The target is an N-acetyltransferase domain-containing protein, or possibly one domain of it. The binder, an antibody Fv, meets it at a site made of helices and their neighbouring loops.

Target sequence: MKTYEFKHNIPTLEEYKYLCDSVGWSNYMNFEVAETSLKNSIHCITVKDNEQIIGMGRIVGDGSIYFYIQDIVVHPEYQKHGIGKEIMHRLVAYLHENAPDKAFVGLFASQDKESFYEKFDFKDYSPNMTGMFTVISK

Starting design: VH: EVQLQESGPSLVKPSQTLSLTCSVTGDLSYYGLWNWIRKFPGNKLEYMGYITRGGITGYNPSLESRISITRDTSKNQYYLQLNSVTTEDTATYFCARWDFEDNNLYWGQGTTLTVSS VL: QAVVTQESALTTSPGETVTLTCRSSTGDVADEYDVNWVQEKPDHLFTGLIGGTSKRVPGVPARFSGSLIGDKAALTITGAQTEDEAIYFCALEDDDPWVFGGGTKLTVL

Folding the sequences together gives this model.
Amino acid sequence: MKTYEFKHNIPTLEEYKYLCDSVGWSNYMNFEVAETSLKNSIHCITVKDNEQIIGMGRIVGDGSIYFYIQDIVVHPEYQKHGIGKEIMHRLVAYLHENAPDKAFVGLFASQDKESFYEKFDFKDYSPNMTGMFTVISK
Amino acid sequence: EVQLQESGPSLVKPSQTLSLTCSVTGDLSYYGLWNWIRKFPGNKLEYMGYITRGGITGYNPSLESRISITRDTSKNQYYLQLNSVTTEDTATYFCARWDFEDNNLYWGQGTTLTVSS
Amino acid sequence: QAVVTQESALTTSPGETVTLTCRSSTGDVADEYDVNWVQEKPDHLFTGLIGGTSKRVPGVPARFSGSLIGDKAALTITGAQTEDEAIYFCALEDDDPWVFGGGTKLTVL
Repeated sequence: MKTYEFKHNIPTLEEYKYLCDSVGWSNYMNFEVAETSLKNSIHCITVKDNEQIIGMGRIVGDGSIYFYIQDIVVHPEYQKHGIGKEIMHRLVAYLHENAPDKAFVGLFASQDKESFYEKFDFKDYSPNMTGMFTVISK
Repeated sequence: EVQLQESGPSLVKPSQTLSLTCSVTGDLSYYGLWNWIRKFPGNKLEYMGYITRGGITGYNPSLESRISITRDTSKNQYYLQLNSVTTEDTATYFCARWDFEDNNLYWGQGTTLTVSS
Repeated sequence: QAVVTQESALTTSPGETVTLTCRSSTGDVADEYDVNWVQEKPDHLFTGLIGGTSKRVPGVPARFSGSLIGDKAALTITGAQTEDEAIYFCALEDDDPWVFGGGTKLTVL
């Protein structure tokens, strides 16, 4: 039986790139600023199999009113072992212990993953409220 | 220690609505996933659905048109409603709490409900 | 919808290692599901054994382990004991509600 190590820390830039590559995110990420982004995390969980990073998840935001769950990623070879659920549980537990009353916590769910996040009390407010985003291009 | 106890009628007539209550006692985490599961004669298990502490529900598609799961957090009770029952709904009904820390369902004792004229 | 298949019955002896399996009709269990294992003893006594495919529930004896073997989930009892005689269900979880297998009756003689 394998036991994976969950830690309260940020990945190295190399580890972050490795995870992003494993799930096809690399073309969408600006790795030139990733080290600064990771250091600005409110909370971050990394998961390792021995010395190899296999997953992560984090919370970004102002630490008071607005929180955003981001970078929930598990390496494809380790998916469906409950790791994503455990990462999410630890992030939500952190928020319940440390976020102020009425803190807003948001996320974007991949297609067909809405029910996964709903089990953690994240609600789709469409059509009364619609999530919108843009990507800055320079 | 968390304890779950199902309660409700043991007999319901066809076409009526069955209604069951899950009463929960003990030390509870600040969130959880509260489930209803039934066991048919012949030992087949069917997952029926869940409700979160915040009231978000998810239902087995086979039951979606007939099922309603609700809760009253002030009483620490969770409710199952199943409309338009038939004799095929005769089963032992369990509430169960999913614990995210333990990755486990903690089952109640079950309550047997017969649908008969 | 997935059909979850388990052995209907298995027989073992005290001290032996026995493996129960769980397969999905819709695909490879490793790729599709979190797997939970539950033991049922008489009078509707359900006890969780394994969650998240391989995590042993607190208080469950170490002889129980969960794993993936090929395209199936497996529950292995290493050194079976007479009190392990029970019905064992697997439950497969994805983004939709759980699907239970038909259960395996384990006899320990």

The site spans K80 to H96 and D112 to K123, plus the N-terminus. Antibody residues are marked heavy-chain or light-chain and numbered sequentially along each chain; unmarked residues are the target's. All structures and binding outcomes here are computed, and none has been measured. Each candidate is compared with the template, the best design so far.

## Candidate 1

Q: Light-chain D34 forms a salt bridge with K85. Is light-chain D34E a help, a hindrance or neither?

A: A predicted help, and it becomes the template. Glutamate keeps the bridge, rests against K80 and hydrogen-bonds to the G82 backbone. Its extra methylene probably lets the same charge reach further.

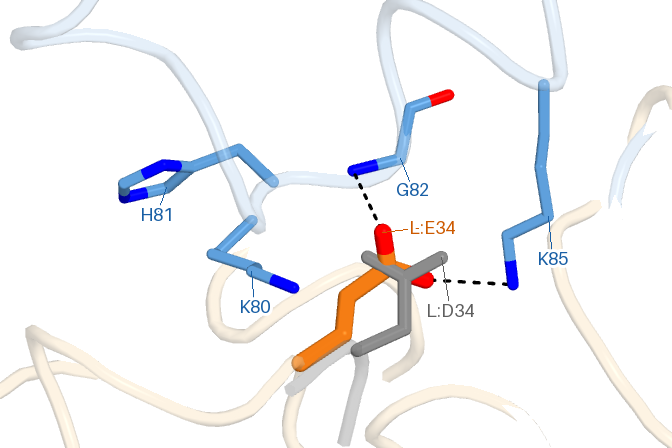
Light-chain D34E, with the old side chain gray, the new one orange, and target K80, H81, G82 and K85 blue. Here and below, any dashes link polar atoms that lie close in one sampled model; the text follows the consensus of the predictions, so the two can differ.

## Candidate 2

Q: Heavy-chain Y31 hydrogen-bonds to H89 and lies against V92 and H96, while light-chain E32 grazes K80. Would heavy-chain Y31I with light-chain E32K be expected to raise or lower binding?

A: Raise it, most likely, so both carry forward. Isoleucine gives up the hydrogen bonding but nestles among H89, V92, A93, H96 and F120, and heavy-chain F100 gains contact with K85. The lysine only brushes K80. A largely nonpolar patch may suit isoleucine, though neither edit is tested alone.

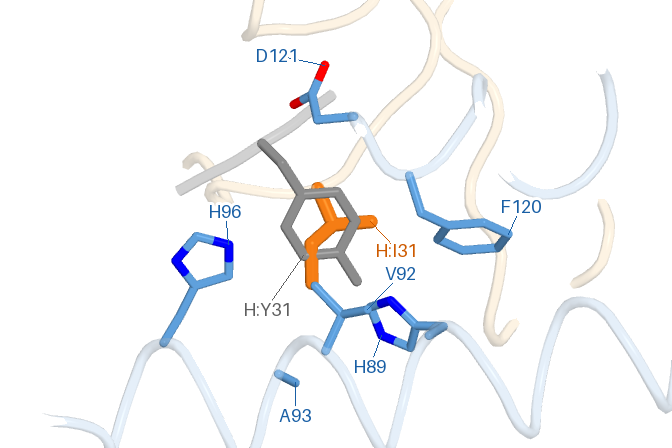
Heavy-chain Y31I with target H89, V92, A93, H96 and F120.

## Candidate 3

Q: Heavy-chain I56 lies against E118, D121 and K123, and light-chain Y33 skims K80. Would skipping heavy-chain I56M with light-chain Y33L mean missing a better binder?

A: No, predicted binding declines, and the template stays. Both new residues keep the same partners, so the contacts do not explain the loss.

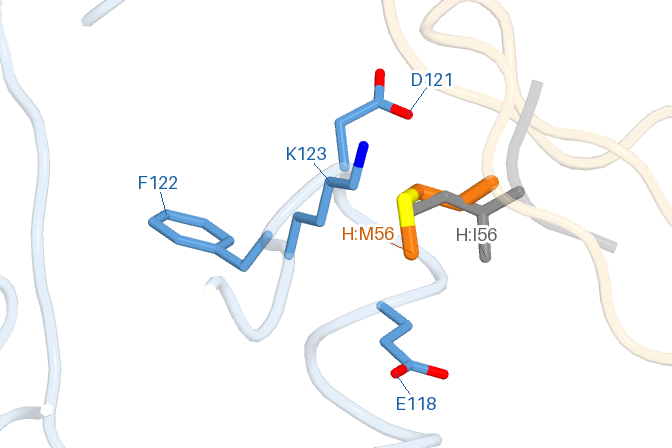
Heavy-chain I56M with target E118, D121, F122 and K123.

## Candidate 4

Q: Heavy-chain I56 touches E118, D121 and K123, and heavy-chain F100 sits against K85, H89 and F120. What is the verdict on heavy-chain I56Y with heavy-chain F100K?

A: A large predicted hindrance, and neither is kept. No reliable bound arrangement emerges. Trading a phenyl ring for a positive charge beside K85 could be costly, but the bulky tyrosine may contribute too.

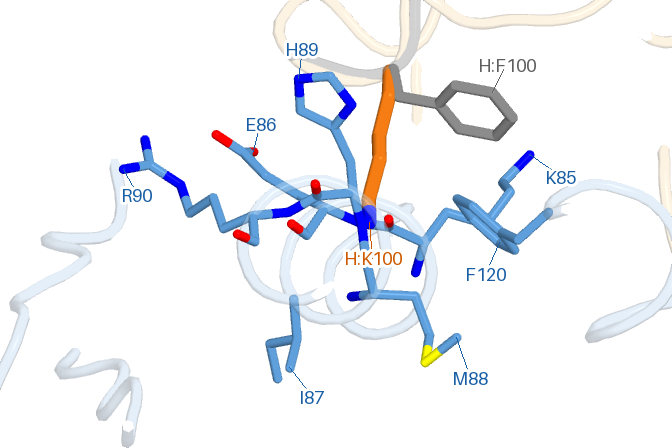
Heavy-chain F100K laid onto the earlier design's pose, with target K85, E86, H89 and F120.

## Candidate 5

Q: Heavy-chain T52 touches K119 and hydrogen-bonds to D121. Should heavy-chain T52V raise or lower binding?

A: Lower it, by prediction, so threonine stays. Valine touches both residues but makes no hydrogen bond. Since the two side chains are similar in shape, the missing hydroxyl is the likely cause.

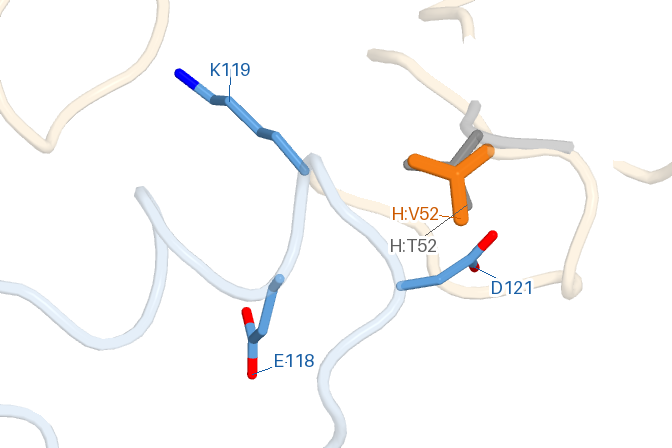
Heavy-chain T52V with target E118, K119 and D121.

## Candidate 6

Q: Heavy-chain I56 meets E118, D121 and K123; light-chain E34 engages K80, G82 and K85; light-chain D96 pairs with K119. Would dropping heavy-chain I56S with light-chain E34D and D96E forfeit a better binder?

A: No, modelled binding falls, and the template stands. Serine scarcely reaches its neighbours, aspartate retains only the K85 bridge, and the new glutamate has no lasting partner. Light-chain T53 also loses contact with H81. The shorter side chains probably cost packing, consistent with the earlier gain from light-chain D34E.

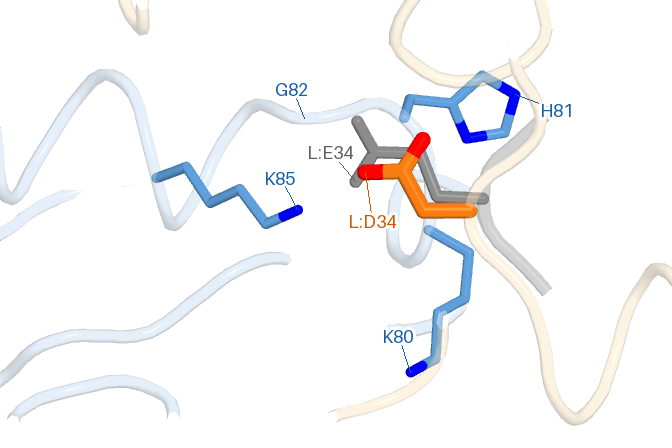
Light-chain E34D with target K80, H81, G82 and K85.

## Candidate 7

Q: Heavy-chain Y30 rests on H96, the heavy-chain G54 backbone hydrogen-bonds to D121, and light-chain K55 forms a salt bridge with E86. Do heavy-chain Y30P and G54K with light-chain K55N help or hinder?

A: They are predicted to help, and all enter the template. Proline still meets H96, lysine adds packing on D121 to the backbone bond, and asparagine exchanges the salt bridge for a hydrogen bond to the H81 backbone. Heavy-chain I31 loses H89 and heavy-chain F100 loses K85. The new contacts may outweigh these losses, but no single edit can be credited.

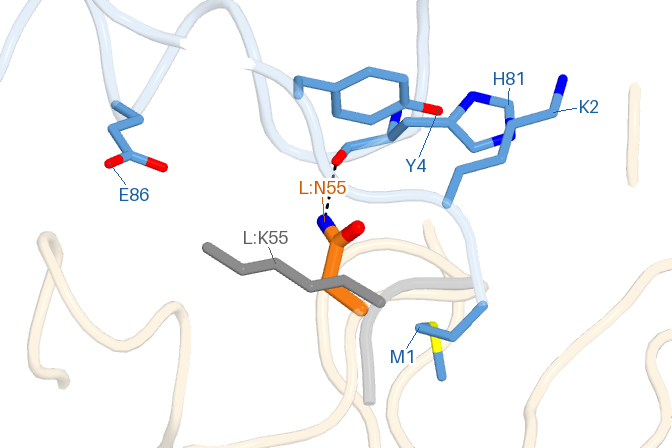
Light-chain K55N with target M1, K2, H81 and E86.

## Candidate 8

Q: Heavy-chain F100 touches H89 and F120, light-chain E34 engages K80, G82 and K85, and light-chain S54 grazes M1 and H81. Would heavy-chain F100R with light-chain E34I and S54N raise or lower binding?

A: Lower it sharply, by prediction, and none is kept. The antibody cannot be placed with confidence. Removing an acid and adding a base near K85 plausibly spoils the charge match.

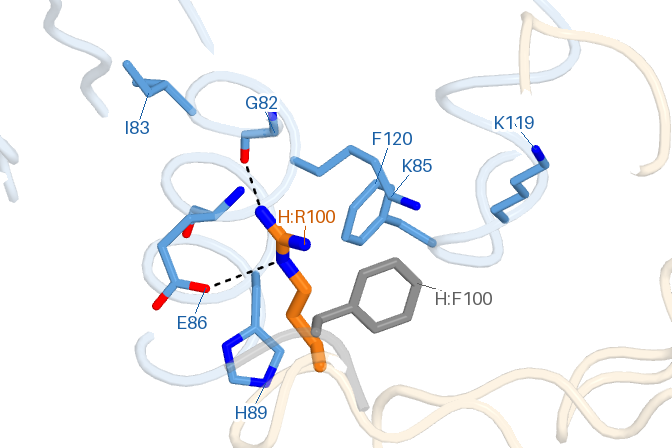
Heavy-chain F100R with target K85, H89, K119 and F120.

## Candidate 9

Q: Heavy-chain T52 leans on K119 and hydrogen-bonds to D121. Would passing over heavy-chain T52N mean missing a better binder?

A: No, computed binding is far worse, so threonine remains. Asparagine bonds to D121 and the E118 backbone but leaves K119, which heavy-chain F100 now touches. Heavy-chain K54 loses its backbone bond to D121, and heavy-chain I31 loses A93. Together with valine, this suggests the position needs threonine's compact shape as well as its hydrogen bond.

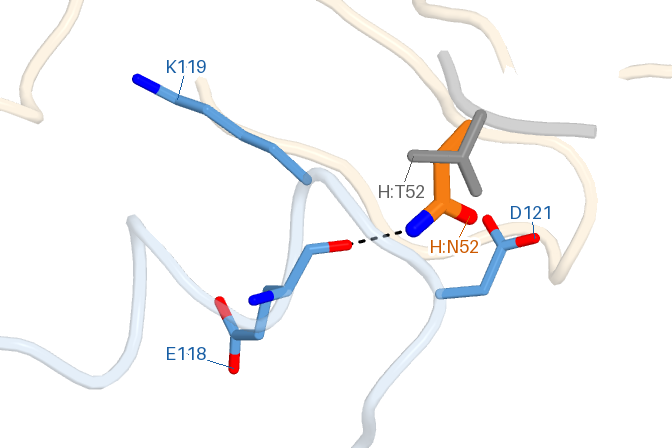
Heavy-chain T52N with target E118, K119 and D121.

## Candidate 10

Q: Heavy-chain Y50 presses against K119, and heavy-chain F100 against H89 and F120. Are heavy-chain Y50L and F100Y together a help or a hindrance?

A: A major hindrance in the prediction, and the template holds. Leucine hardly reaches K119, while the new tyrosine keeps the phenylalanine's partners. Losing a ring against the lysine may matter, as may fitting an extra hydroxyl into the interface.

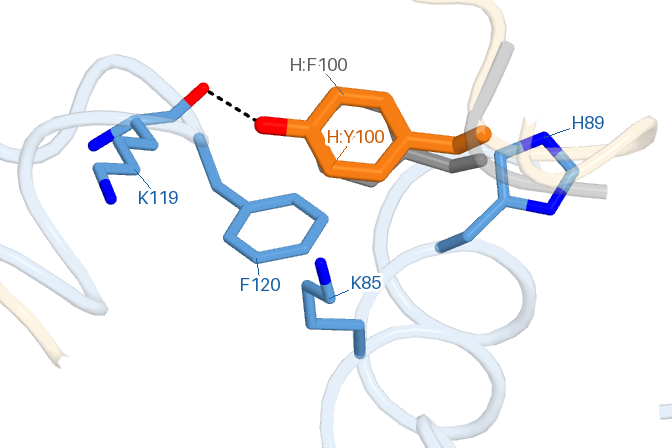
Heavy-chain F100Y with target K85, H89, K119 and F120.

## Candidate 11

Q: Heavy-chain L33 touches K119, heavy-chain F100 touches H89 and F120, and light-chain E34 engages K80, G82 and K85. Which way would heavy-chain L33D and F100M with light-chain E34W move binding?

A: Far down, by prediction, so all are discarded. With no trustworthy pose, the cause is uncertain. Tryptophan cannot form the K85 salt bridge, and the other edits may weaken nonpolar packing.

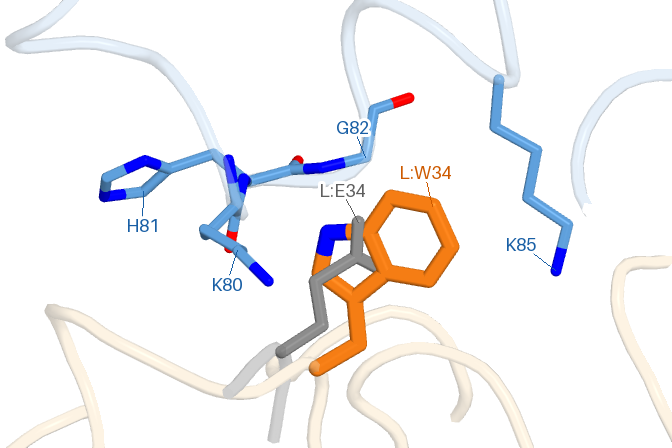
Light-chain E34W with target K80, H81, G82 and K85.

## Candidate 12

Q: Heavy-chain E101 brushes E86 and H89, and the light-chain K32 backbone hydrogen-bonds to K80. Would omitting heavy-chain E101R with light-chain K32Y cost a better binder?

A: No, expected binding drops, and the template is unchanged. Arginine and heavy-chain I31 both gain packing on H89, and heavy-chain F100 regains K85. However, the arginine lies near R90 and the tyrosine merely grazes K80. Charge repulsion and the lost bond may outweigh the added packing.

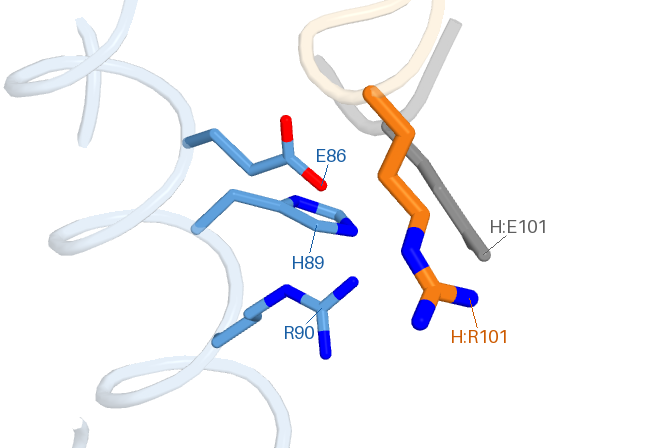
Heavy-chain E101R with target E86, H89 and R90.

## Candidate 13

Q: Heavy-chain R53 just reaches D121, and heavy-chain W98 just reaches K85. What is the verdict on heavy-chain R53Y and W98F?

A: A predicted help, and both join the template. Tyrosine stays marginal at D121, while phenylalanine settles against K85. Heavy-chain F100 also regains K85, heavy-chain N103 hydrogen-bonds to it, and heavy-chain I31 recovers H89. The smaller ring may let the loop close around K85, although the edits are not separated.

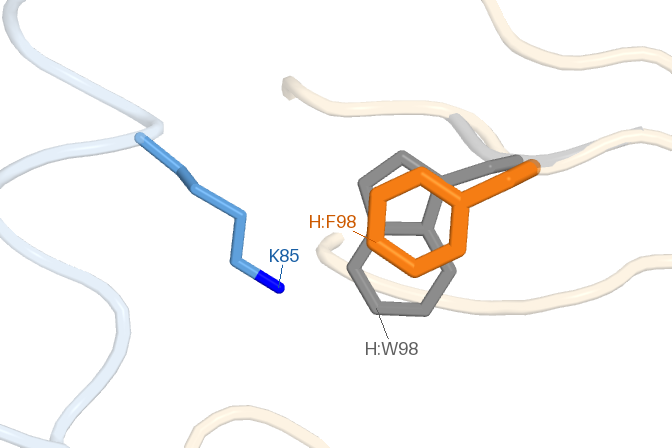
Heavy-chain W98F with target K85.

## Candidate 14

Q: Heavy-chain G55 skims D121, while light-chain D31 and D96 have no stable contact in this template. Would heavy-chain G55S with light-chain D31T and D96S raise or lower binding?

A: Neither; predicted binding is about the same, and the template stays. The new residues only brush D121, K80 and K119 respectively, probably too lightly to matter. Light-chain E93 gains a salt bridge with K119, without evident benefit.

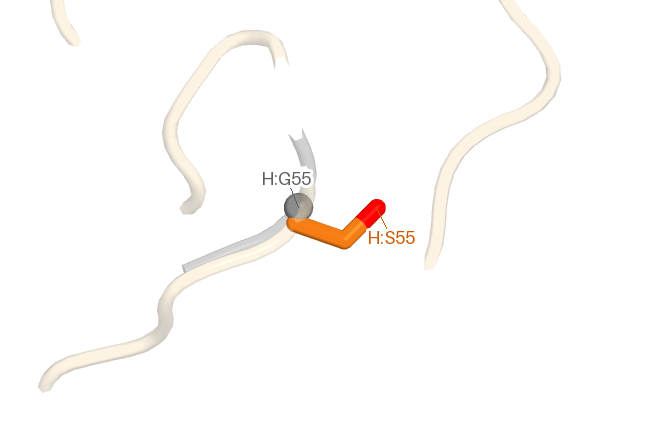
Heavy-chain G55S, with no target residue close enough to draw.

## Candidate 15

Q: Light-chain D31 and D96 lack steady partners. Would dropping a candidate with just light-chain D31T and D96S mean missing a better binder?

A: No, it is predicted to bind about the same and is not adopted. Threonine grazes K80 and serine makes no lasting contact. Comparison with the previous candidate suggests that heavy-chain G55S matters little too.

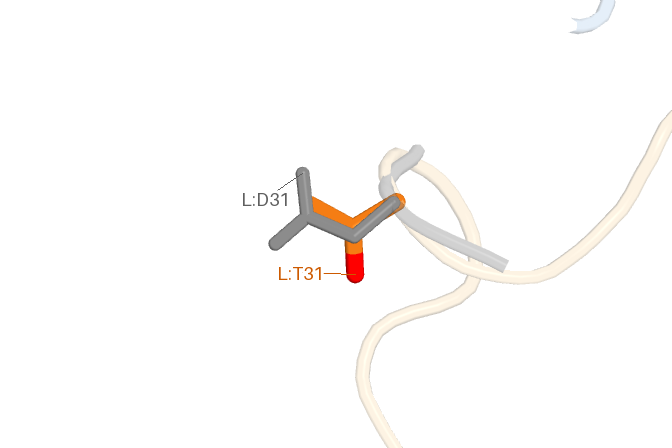
Light-chain D31T, with no target residue close enough to draw.

## Candidate 16

Q: Heavy-chain L33 rests on K119, and heavy-chain Y53 brushes D121. Do heavy-chain L33F and Y53S help or hinder?

A: They hinder predicted binding, and neither is retained. Phenylalanine still meets K119 and serine still brushes D121, so the contacts leave the decline unexplained.

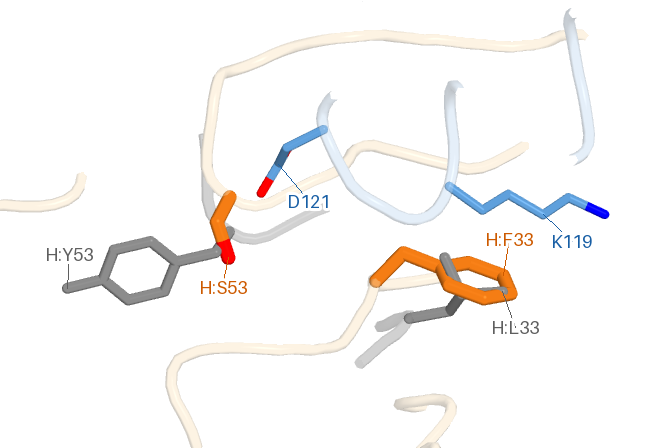
Heavy-chain L33F and Y53S with target K119 and D121.

## Candidate 17

Q: Heavy-chain D99 and light-chain D96 and P97 make no persistent target contact. Would heavy-chain D99E with light-chain D96S and P97L be expected to raise or lower binding?

A: Lower it, most likely, so the template stands. The serine backbone hydrogen-bonds to K119 and light-chain E93 pairs with that lysine, while the other edited residues remain unengaged. Since the serine is tolerated in earlier candidates, the other edits may be disturbing loop shape.

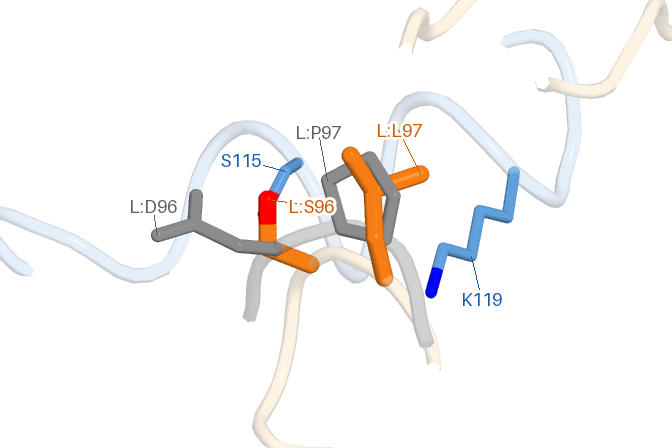
Light-chain D96S and P97L with target S115 and K119.

## What the target wants

The best design is candidate 13, which has a confidently modelled interface and is predicted to bind far better than the start. It carries heavy-chain Y30P, Y31I, R53Y, G54K and W98F, and light-chain E32K, D34E and K55N.

Final design: VH: EVQLQESGPSLVKPSQTLSLTCSVTGDLSPIGLWNWIRKFPGNKLEYMGYITYKGITGYNPSLESRISITRDTSKNQYYLQLNSVTTEDTATYFCARFDFEDNNLYWGQGTTLTVSS VL: QAVVTQESALTTSPGETVTLTCRSSTGDVADKYEVNWVQEKPDHLFTGLIGGTSNRVPGVPARFSGSLIGDKAALTITGAQTEDEAIYFCALEDDDPWVFGGGTKLTVL

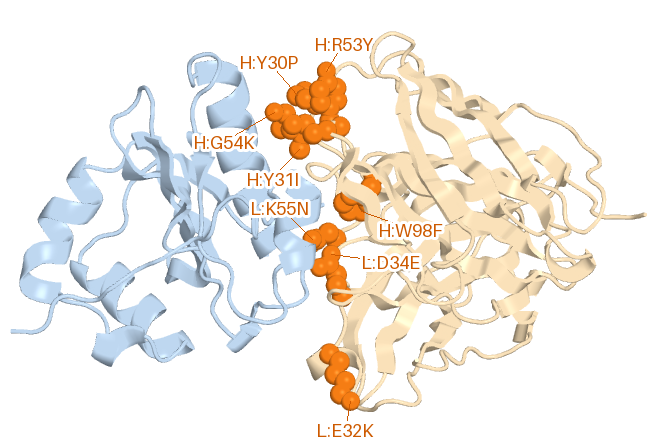
The final complex, with the target pale blue, the binder pale orange and side chains that differ from the start as orange spheres.

The predictions favor surrounding K85 with acids for its charge, light-chain E34 and E93, and rings for packing, heavy-chain F98 and F100. Along the helix from H89 to H96, they favor compact nonpolar residues, heavy-chain P30 and I31. At K119 and D121, they favor the small, branched, hydroxyl-bearing heavy-chain T52, flanked by packing from heavy-chain L33, Y50 and I56.

Only the preferences for light-chain E34 and heavy-chain T52 rest on single edits. The combined edits argue, less directly, against replacing heavy-chain F100 or I56, shrinking heavy-chain Y50, removing the acid at light-chain position 34, or adding positive charge near K85 or R90.